Shaping a nanobody against a Spirochaetales UPF0102 protein

The target was KOO61_10355, a UPF0102 family protein from Spirochaetales. Its binding site consisted mainly of a helix face, the edge of a neighboring strand and nearby loops.

Target sequence: MNASRSGSAGERLAAAYLCDYGYQVIERNFRKASGEVDIIAVEGGTIAFCEVKSWERMPISGLEQALSRRKQGRIIRTSLWFLQEHPEFADFQPRFDLLFVSNGSVEHIKNAFDGRGAL

Starting nanobody: QVQLQESGGGLVQAGGSLRLSCAASGRTSRINAIGWFRQAPGKEREFVAAITWKGGSTKYVDSVKGRFTISRDNSKNTVYLEMNSLKPEDTAVYYCGADVTIYSSGSPIDQYVYWGQGTQVTVSS

Here is the predicted structure of the unmutated complex.
């Protein structure tokens, strides 16, 4: 497939989903040398650092294949940079989430991995 | 959910004026900005103008500065685009988009997660 990706249709759907479910979307595609966090959103004293995956078809073992330990480490380190830059969120409880986008639907996996000890 | 509806498009002679409206409904308290974009046939959707909810800050693409004015009516959850001195090059489908993100981190179009259906503007020479 040679189609040029213009970006983030799945990420737009995921951001809209979070907004519809009561989150305030703080930032998207937050990038540092350490990596990237696709969506950063808050709800009820929690700050969620979200990875978005778009698939035409969700694999049977999709959670384990969607998020390697290396990718988890990059998200955690990049989230630390975000928190250092935004002390207004110092009292928020961090959470690391995964959103699967398939066929216009979003599946939100809260606490997809634990990184709070490293923060 | 946020819903957006554009109106006010039409056919106009070069040098003429139109006012577009973008009416927002649903969870409008989530909106941090409304932007206008346009798409000519065979071209990518391009930024035209945006206005923020806080502070009323405005941005314009260079090609429309001095001709277009974006404004907001909070009592109706409506954003307007006043288009003056219209040129044939302004012919496009005009879309409004809603940005719910507090901080910007990418291209302006990627920030806009809710979109209207579009309204046609045709400027004859």
């Amino acid at each position: 497939m040679n189609a040029s990706r213009s970006g983030s249709a799945g990420e737009r759907l995921a951001a809209a989903y979070l907004c519809d479910y009561g989150y305030q979307v703080i930032e998207r595609n937050f990038r540092k040398a350490s990596g990237e966090v696709d969506i950063i959103a808050v709800e009820g004293g929690t700050i969620a650092f979200c990875e978005v995956k778009s698939w035409e078809r969700m694999p049977i073992s999709g959670l384990e294949q969607a998020l390697s330990r290396r990718k988890q480490g990059r998200i955690i380190r990049t989230s630390l940079w975000f928190l250092q830059e935004h002390p207004e969120f110092a009292d928020f409880q961090p959470r690391f989430d995964l959103l699967f986008v398939s066929n216009g639907s979003v599946e939100h996996i809260k606490n997809a991995f634990d990184g709070r000890g490293a923060l | 959910q946020v819903q957006l509806q554009e109106s006010g498009g039409g056919l106009v002679q070069a040098g003429g004026s139109l006012r577009l409206s973008c009416a927002a409904s649903g969870r409008t308290s989530r909106i941090n900005a409304i932007g206008w974009f346009r798409q000519a046939p065979g071209k990518e959707r391009e930024f035209v103008a945006a206005i923020t909810w806080k502070g009323g800050s405005t941005k314009y693409v260079d090609s429309v500065k001095g001709r277009f004015t974006i404004s907001r009516d909070n009592s109706k959850n409506t954003v307007y685009l006043e288009m003056n001195s219209l040129k044939p090059e302004d012919t496009a489908v005009y879309y409004c988009g809603a940005d719910v993100t507090i901080y910007s981190s990418g291209s302006p179009i990627d920030q806009y997660v809710y979109w209207g259906q579009g309204t046609q503007v045709t400027v004859s020479s």

Residues are numbered sequentially along each chain, not by an antibody scheme. Every structure and outcome here was computed rather than measured in a laboratory.

At the start, the binder's third complementarity-determining loop (CDR3) paired its backbone with target Val25 and Ile26 and leaned on the helix from Arg12 to Asp20. Its first loop (CDR1) reached target Cys19 and Gly22. Each trial modified the best design so far and was compared with it.

1. The substitution I102R, in CDR3, was predicted to weaken binding greatly. Binder Ile102 had rested against target Gln24 and Ile26 while forming backbone hydrogen bonds with Val25 and Ile26. With arginine, the nanobody could not be placed reliably. A long, charged side chain probably suited this partly nonpolar strand edge poorly, and isoleucine stayed.

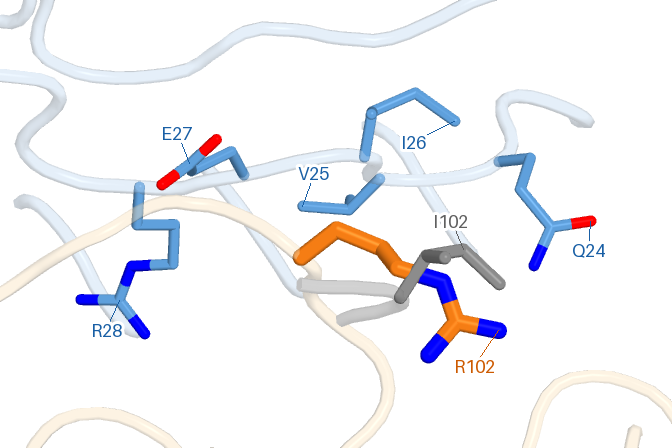
I102R is overlaid on the earlier pose near target Gln24 to Arg28, with the old side chain gray, the new one orange and target residues blue. Each close-up shows one of several predicted models, with close polar atoms joined by dashes; the text follows the consensus of the predictions, so the two can differ.

2. Together, Y103F, S105R and D110S in CDR3 left predicted binding about the same and were not kept. Binder Phe103 gave up tyrosine's hydrogen bond to target Glu88 but touched Phe82. Binder Arg105 added a salt bridge to target Glu27 and a hydrogen bond to the Arg28 backbone, while binder Ser110 preserved its position's backbone bond to that same arginine. Binder Arg30 lost its bond to target Gly22, so gains and losses may have canceled.

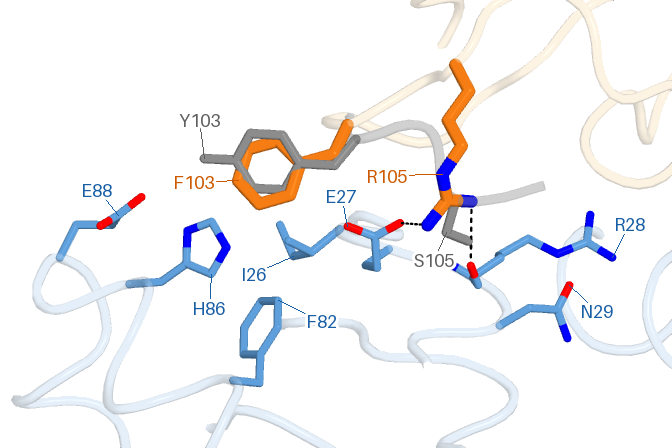
Y103F and S105R are shown with target Glu27, Arg28, Phe82 and Glu88.

3. Predicted binding was far weaker with Y112W in CDR3, which was discarded. Binder Tyr112 had only grazed target Arg12, yet the variant had no dependable binding arrangement. So slight a contact did not explain the loss; the larger ring may have disturbed the loop's own shape.

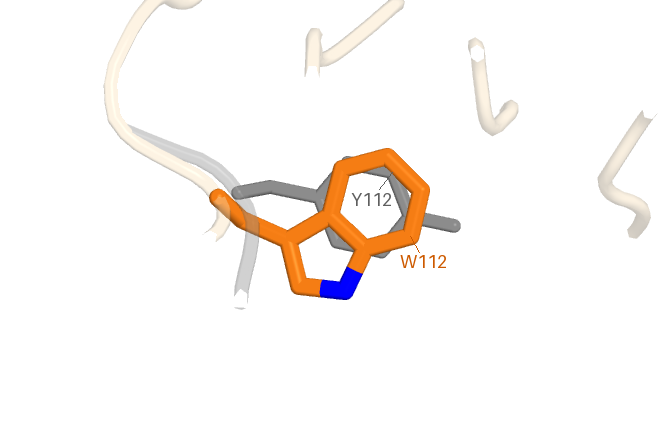
Y112W is overlaid on the earlier pose, with no target residue near enough to draw.

4. V100N, also in CDR3, was computed to be strongly unfavorable. Binder Val100 had made a nonpolar contact with target Cys19, whereas the asparagine variant yielded no trustworthy complex. Burying an amide without hydrogen-bond partners is costly, which may have been the difficulty here. Valine remained.

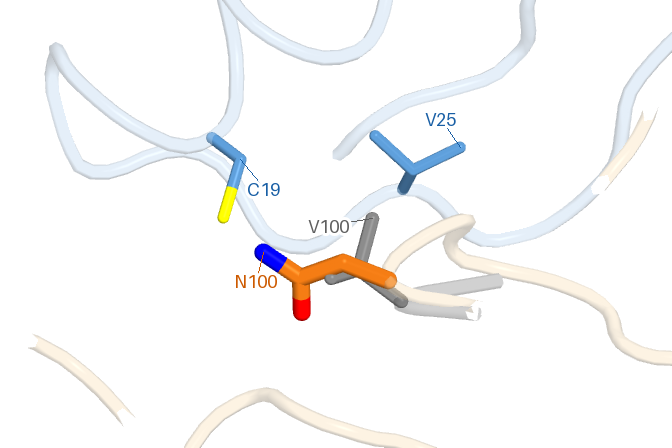
V100N is superimposed on the earlier pose beside target Cys19 and Val25.

5. I102Q was predicted to weaken binding sharply and was dropped. Where binder Ile102 had fitted against target Gln24 and Ile26, glutamine left the docking uncertain. Since glutamine is neutral, charge alone could not account for both results at this position. The loss of a compact, nonpolar side chain was a likelier common cause.

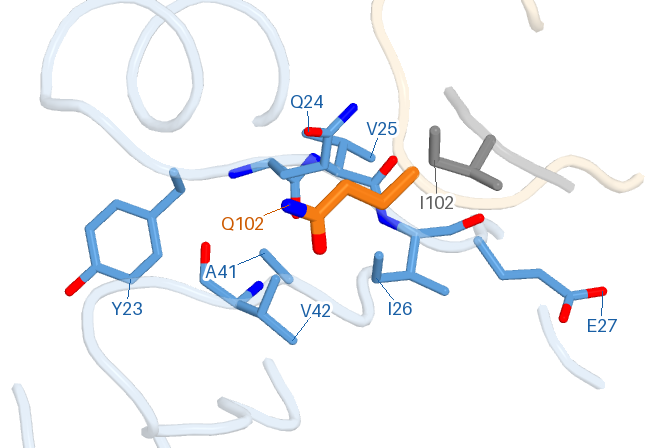
I102Q is overlaid on the earlier pose near target Tyr23 to Glu27, Ala41 and Val42.

6. I102V was computed to be favorable and gave the best design so far. Binder Val102 retained the contacts with target Gln24 and Ile26 and the backbone pairing, although binder Arg27 lost its hydrogen bond to target Cys19. No new contact explained the gain. Valine and isoleucine both branch at the beta carbon and favor extended backbones, which may be why they suited a position where arginine and glutamine did not.

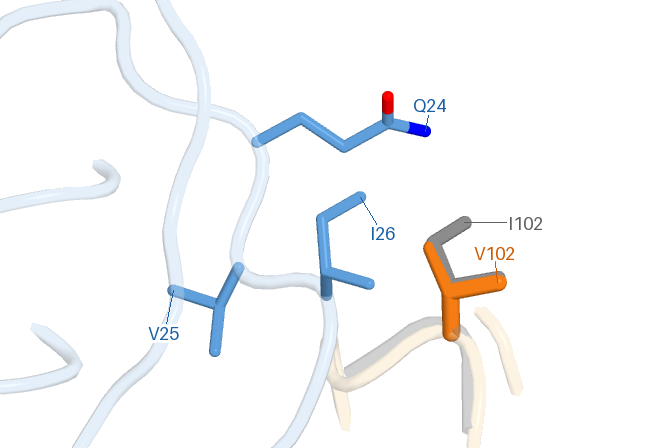
I102V appears beside target Gln24, Val25 and Ile26.

7. Combining T101I and Y112I in CDR3 made predicted binding much weaker, and neither was retained. Binder Thr101 had lain against target Val25 and Glu27, while binder Tyr112 was at the fringe of the interface. The variant had no reliable placement, and either substitution could have been responsible.

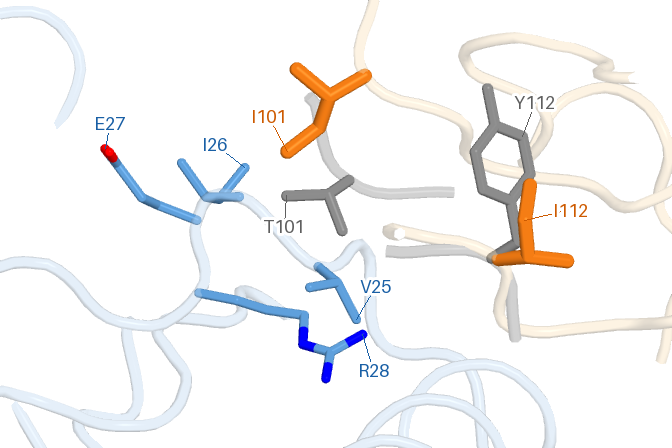
T101I and Y112I are superimposed on the earlier pose near target Val25 to Arg28.

8. V113F, late in CDR3, was computed to be highly unfavorable and was set aside. Binder Val113 had nestled against Arg12 and Ala16 on the target helix. No convincing complex emerged with phenylalanine, suggesting that there was too little room for an aromatic ring.

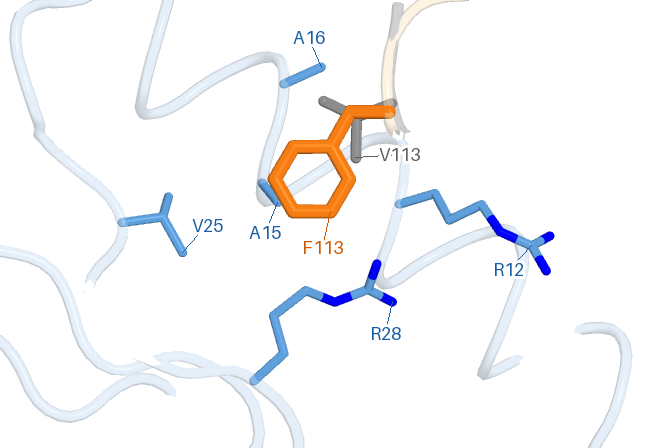
V113F is shown with target Arg12, Ala15, Ala16, Val25 and Arg28.

9. The CDR3 pair V113I and Y114F was predicted to weaken binding and was not adopted. Binder Ile113 touched target Ala15 and Ala16 instead of Arg12 and Ala16. Binder Phe114 kept only its contact with target Cys19, losing tyrosine's hydrogen bonds to Asp20 and the Ala16 backbone. Binder Arg30 and Val100 both lost contact with target Cys19, and the arginine's hydrogen bond moved from target Gly22 to Tyr23. The pair seemed to loosen the fit along the helix.

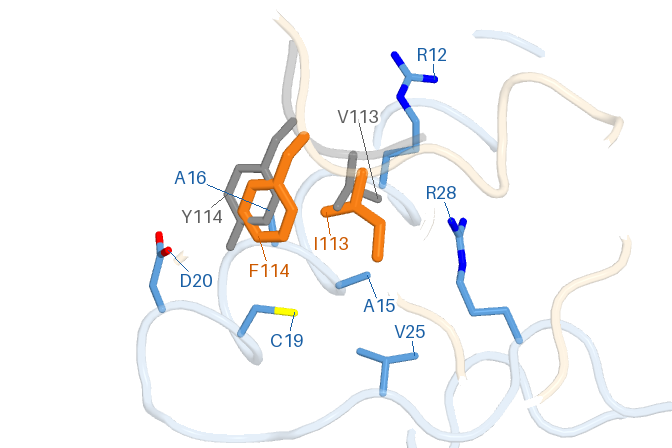
V113I and Y114F appear with target Arg12, Ala15, Ala16, Cys19 and Asp20.

10. With T101I and Y103S, predicted binding was far weaker, so both were discarded. The ring of binder Tyr103 had covered target Ile26, Glu27 and His86, a surface too broad for serine, and the variant could not be docked with confidence. T101I had now appeared in two large losses, but never alone, so its share remained unknown.

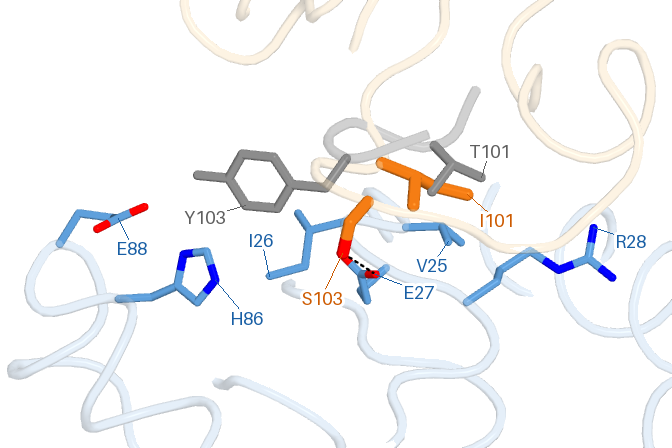
Y103S and T101I are shown near target Val25 to Arg28, His86 and Glu88.

11. Q111Y, in CDR3, was predicted to strengthen binding and was carried forward with Val102. Binder Gln111 had scarcely reached target Arg28, whereas tyrosine lay against that residue and hydrogen-bonded to its backbone. A broad ring tipped with a hydroxyl can offer both kinds of interaction, which plausibly explained the gain. Binder Arg27 also recovered its bond to the target Cys19 backbone.

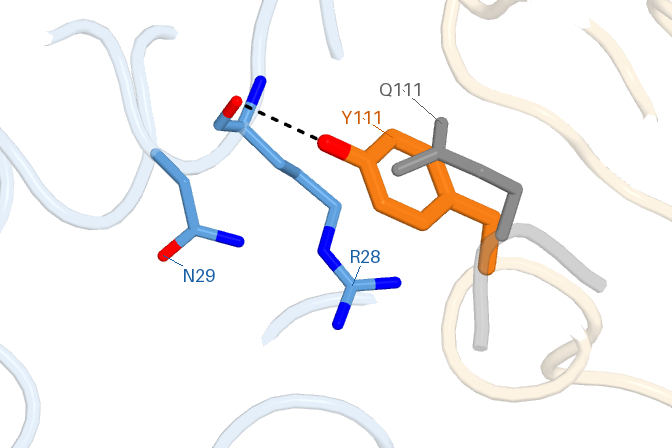
Q111Y appears beside target Arg28 and Asn29.

12. R27K in CDR1 with P108W in CDR3 was computed to be unfavorable, and the pair was dropped. Binder Arg27 had hydrogen-bonded to the backbone of target Cys19 and Asp20, but lysine made no lasting contact despite its like charge. Binder Trp108 reached target Asn2 and Ala3, where proline had held nothing. Meanwhile, binder Arg30 and Val113 lost contact with target Cys19 and Arg12, respectively, and binder Tyr114 lost its hydrogen bond to target Ala16. The peripheral gain apparently failed to repay the losses along the helix.

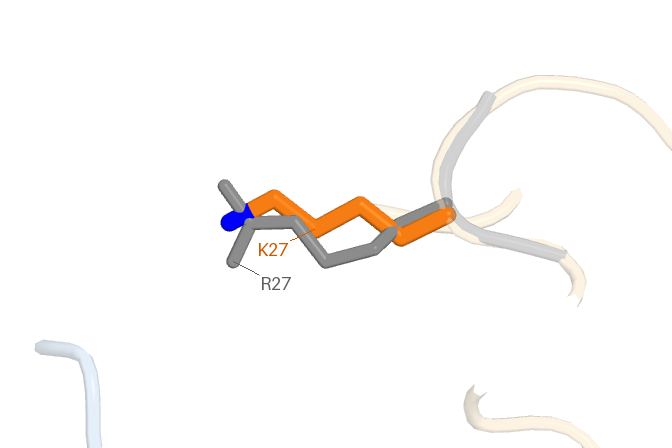
R27K is shown with the earlier binder overlaid on the new pose and no target residue near enough to draw.

13. Predicted binding was stronger with Y103F and S107I in CDR3, and both entered the best design so far. Binder Phe103 surrendered hydrogen bonds to target His86 and Glu88, kept its backbone bond and ring contacts, and added target Phe82. Binder position 107 had no stable target contact before or after, and binder Arg27 again lost its bond to target Cys19. Aromatic packing may have helped, but Y103F had also been part of the neutral trial 2, so it could not be credited alone.

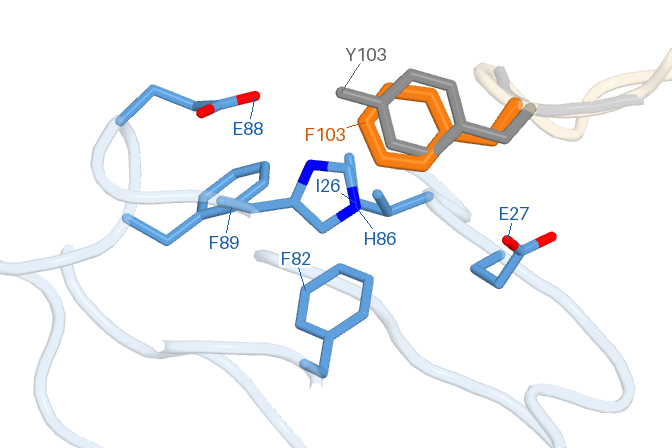
Y103F is shown among target Ile26, Glu27, Phe82, His86, Glu88 and Phe89.

14. R30Y in CDR1, with V100I and P108D in CDR3, was computed to be favorable, and all three were kept. Binder Tyr30 spread across target Cys19, Gly22, Tyr23 and Gln24, retaining arginine's hydrogen bond to the Gly22 backbone but not the one to Tyr23. Binder Ile100 reached target Val25 as well as Cys19, bridging strand and helix. Binder Asp108, like the proline before it, made no persistent contact. Broader packing was a plausible cause, although no substitution was tested separately.

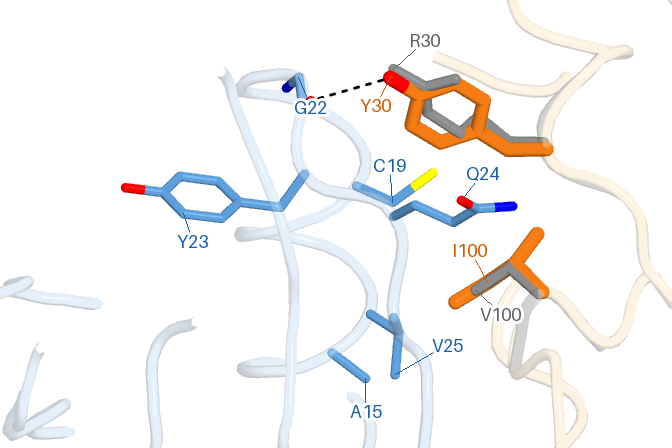
R30Y and V100I appear with target Ala15, Cys19 and Gly22 to Val25.

15. The reversal I100V, combined with Y114F, was predicted to weaken binding and was not kept. Binder Val100 lost contact with target Val25, although its backbone gained a hydrogen bond to target Gln24. Binder Phe114 lay against target Ala16, Cys19 and Asp20 but lacked tyrosine's hydrogen bonds. Both trials containing Y114F thus pointed to a useful hydroxyl, though neither isolated it.

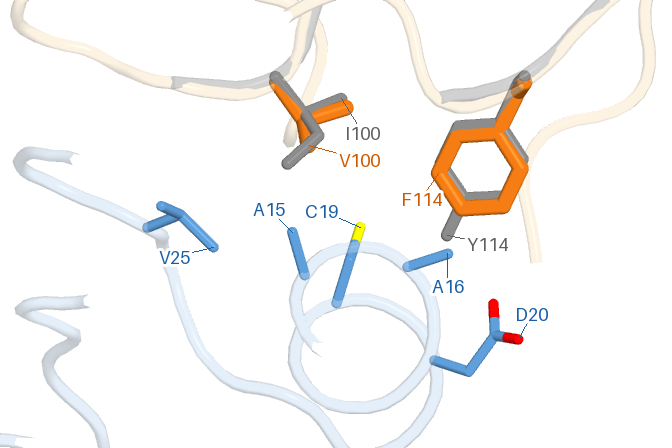
Y114F and I100V are shown with target Ala15, Ala16, Cys19, Asp20 and Val25.

The best design overall came from trial 14 and carried R30Y, V100I, I102V, Y103F, S107I, P108D and Q111Y. Its predicted binding was far stronger than that of the starting nanobody, and its interface was modelled with confidence.

Final nanobody: QVQLQESGGGLVQAGGSLRLSCAASGRTSYINAIGWFRQAPGKEREFVAAITWKGGSTKYVDSVKGRFTISRDNSKNTVYLEMNSLKPEDTAVYYCGADITVFSSGIDIDYYVYWGQGTQVTVSS

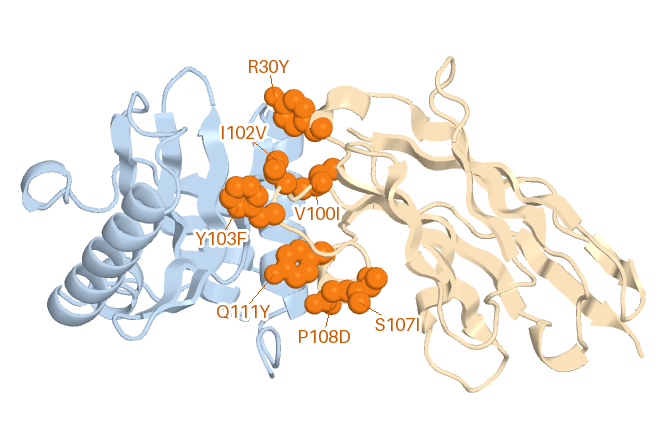
The final complex is shown with the target pale blue, the binder pale orange and side chains that differ from the start as orange spheres.

For this target, the predictions favored a CDR3 that paired its backbone with the strand at target Val25 and Ile26 and covered the adjoining surface. In the binder, that meant nonpolar, beta-branched residues at 100 and 102, threonine retained at 101, an aromatic ring at 103, and tyrosine at 111 against target Arg28. Along the helix, the favored binder had a small valine at 113 and a tyrosine at 114 hydrogen-bonded to target Ala16 and Asp20, with binder Arg27 and Tyr30 around target Cys19. Binder Asp110 added a salt bridge to target Arg12 in the final model.

Single substitutions in the binder argued against polar or charged side chains at 102, asparagine at 100, an aromatic ring at 113 and tryptophan at 112, even though that last position hardly met the target. With less certainty, because they came only in combinations, the predictions also disfavored isoleucine at 101, serine at 103, lysine at 27 and removal of the hydroxyl at 114.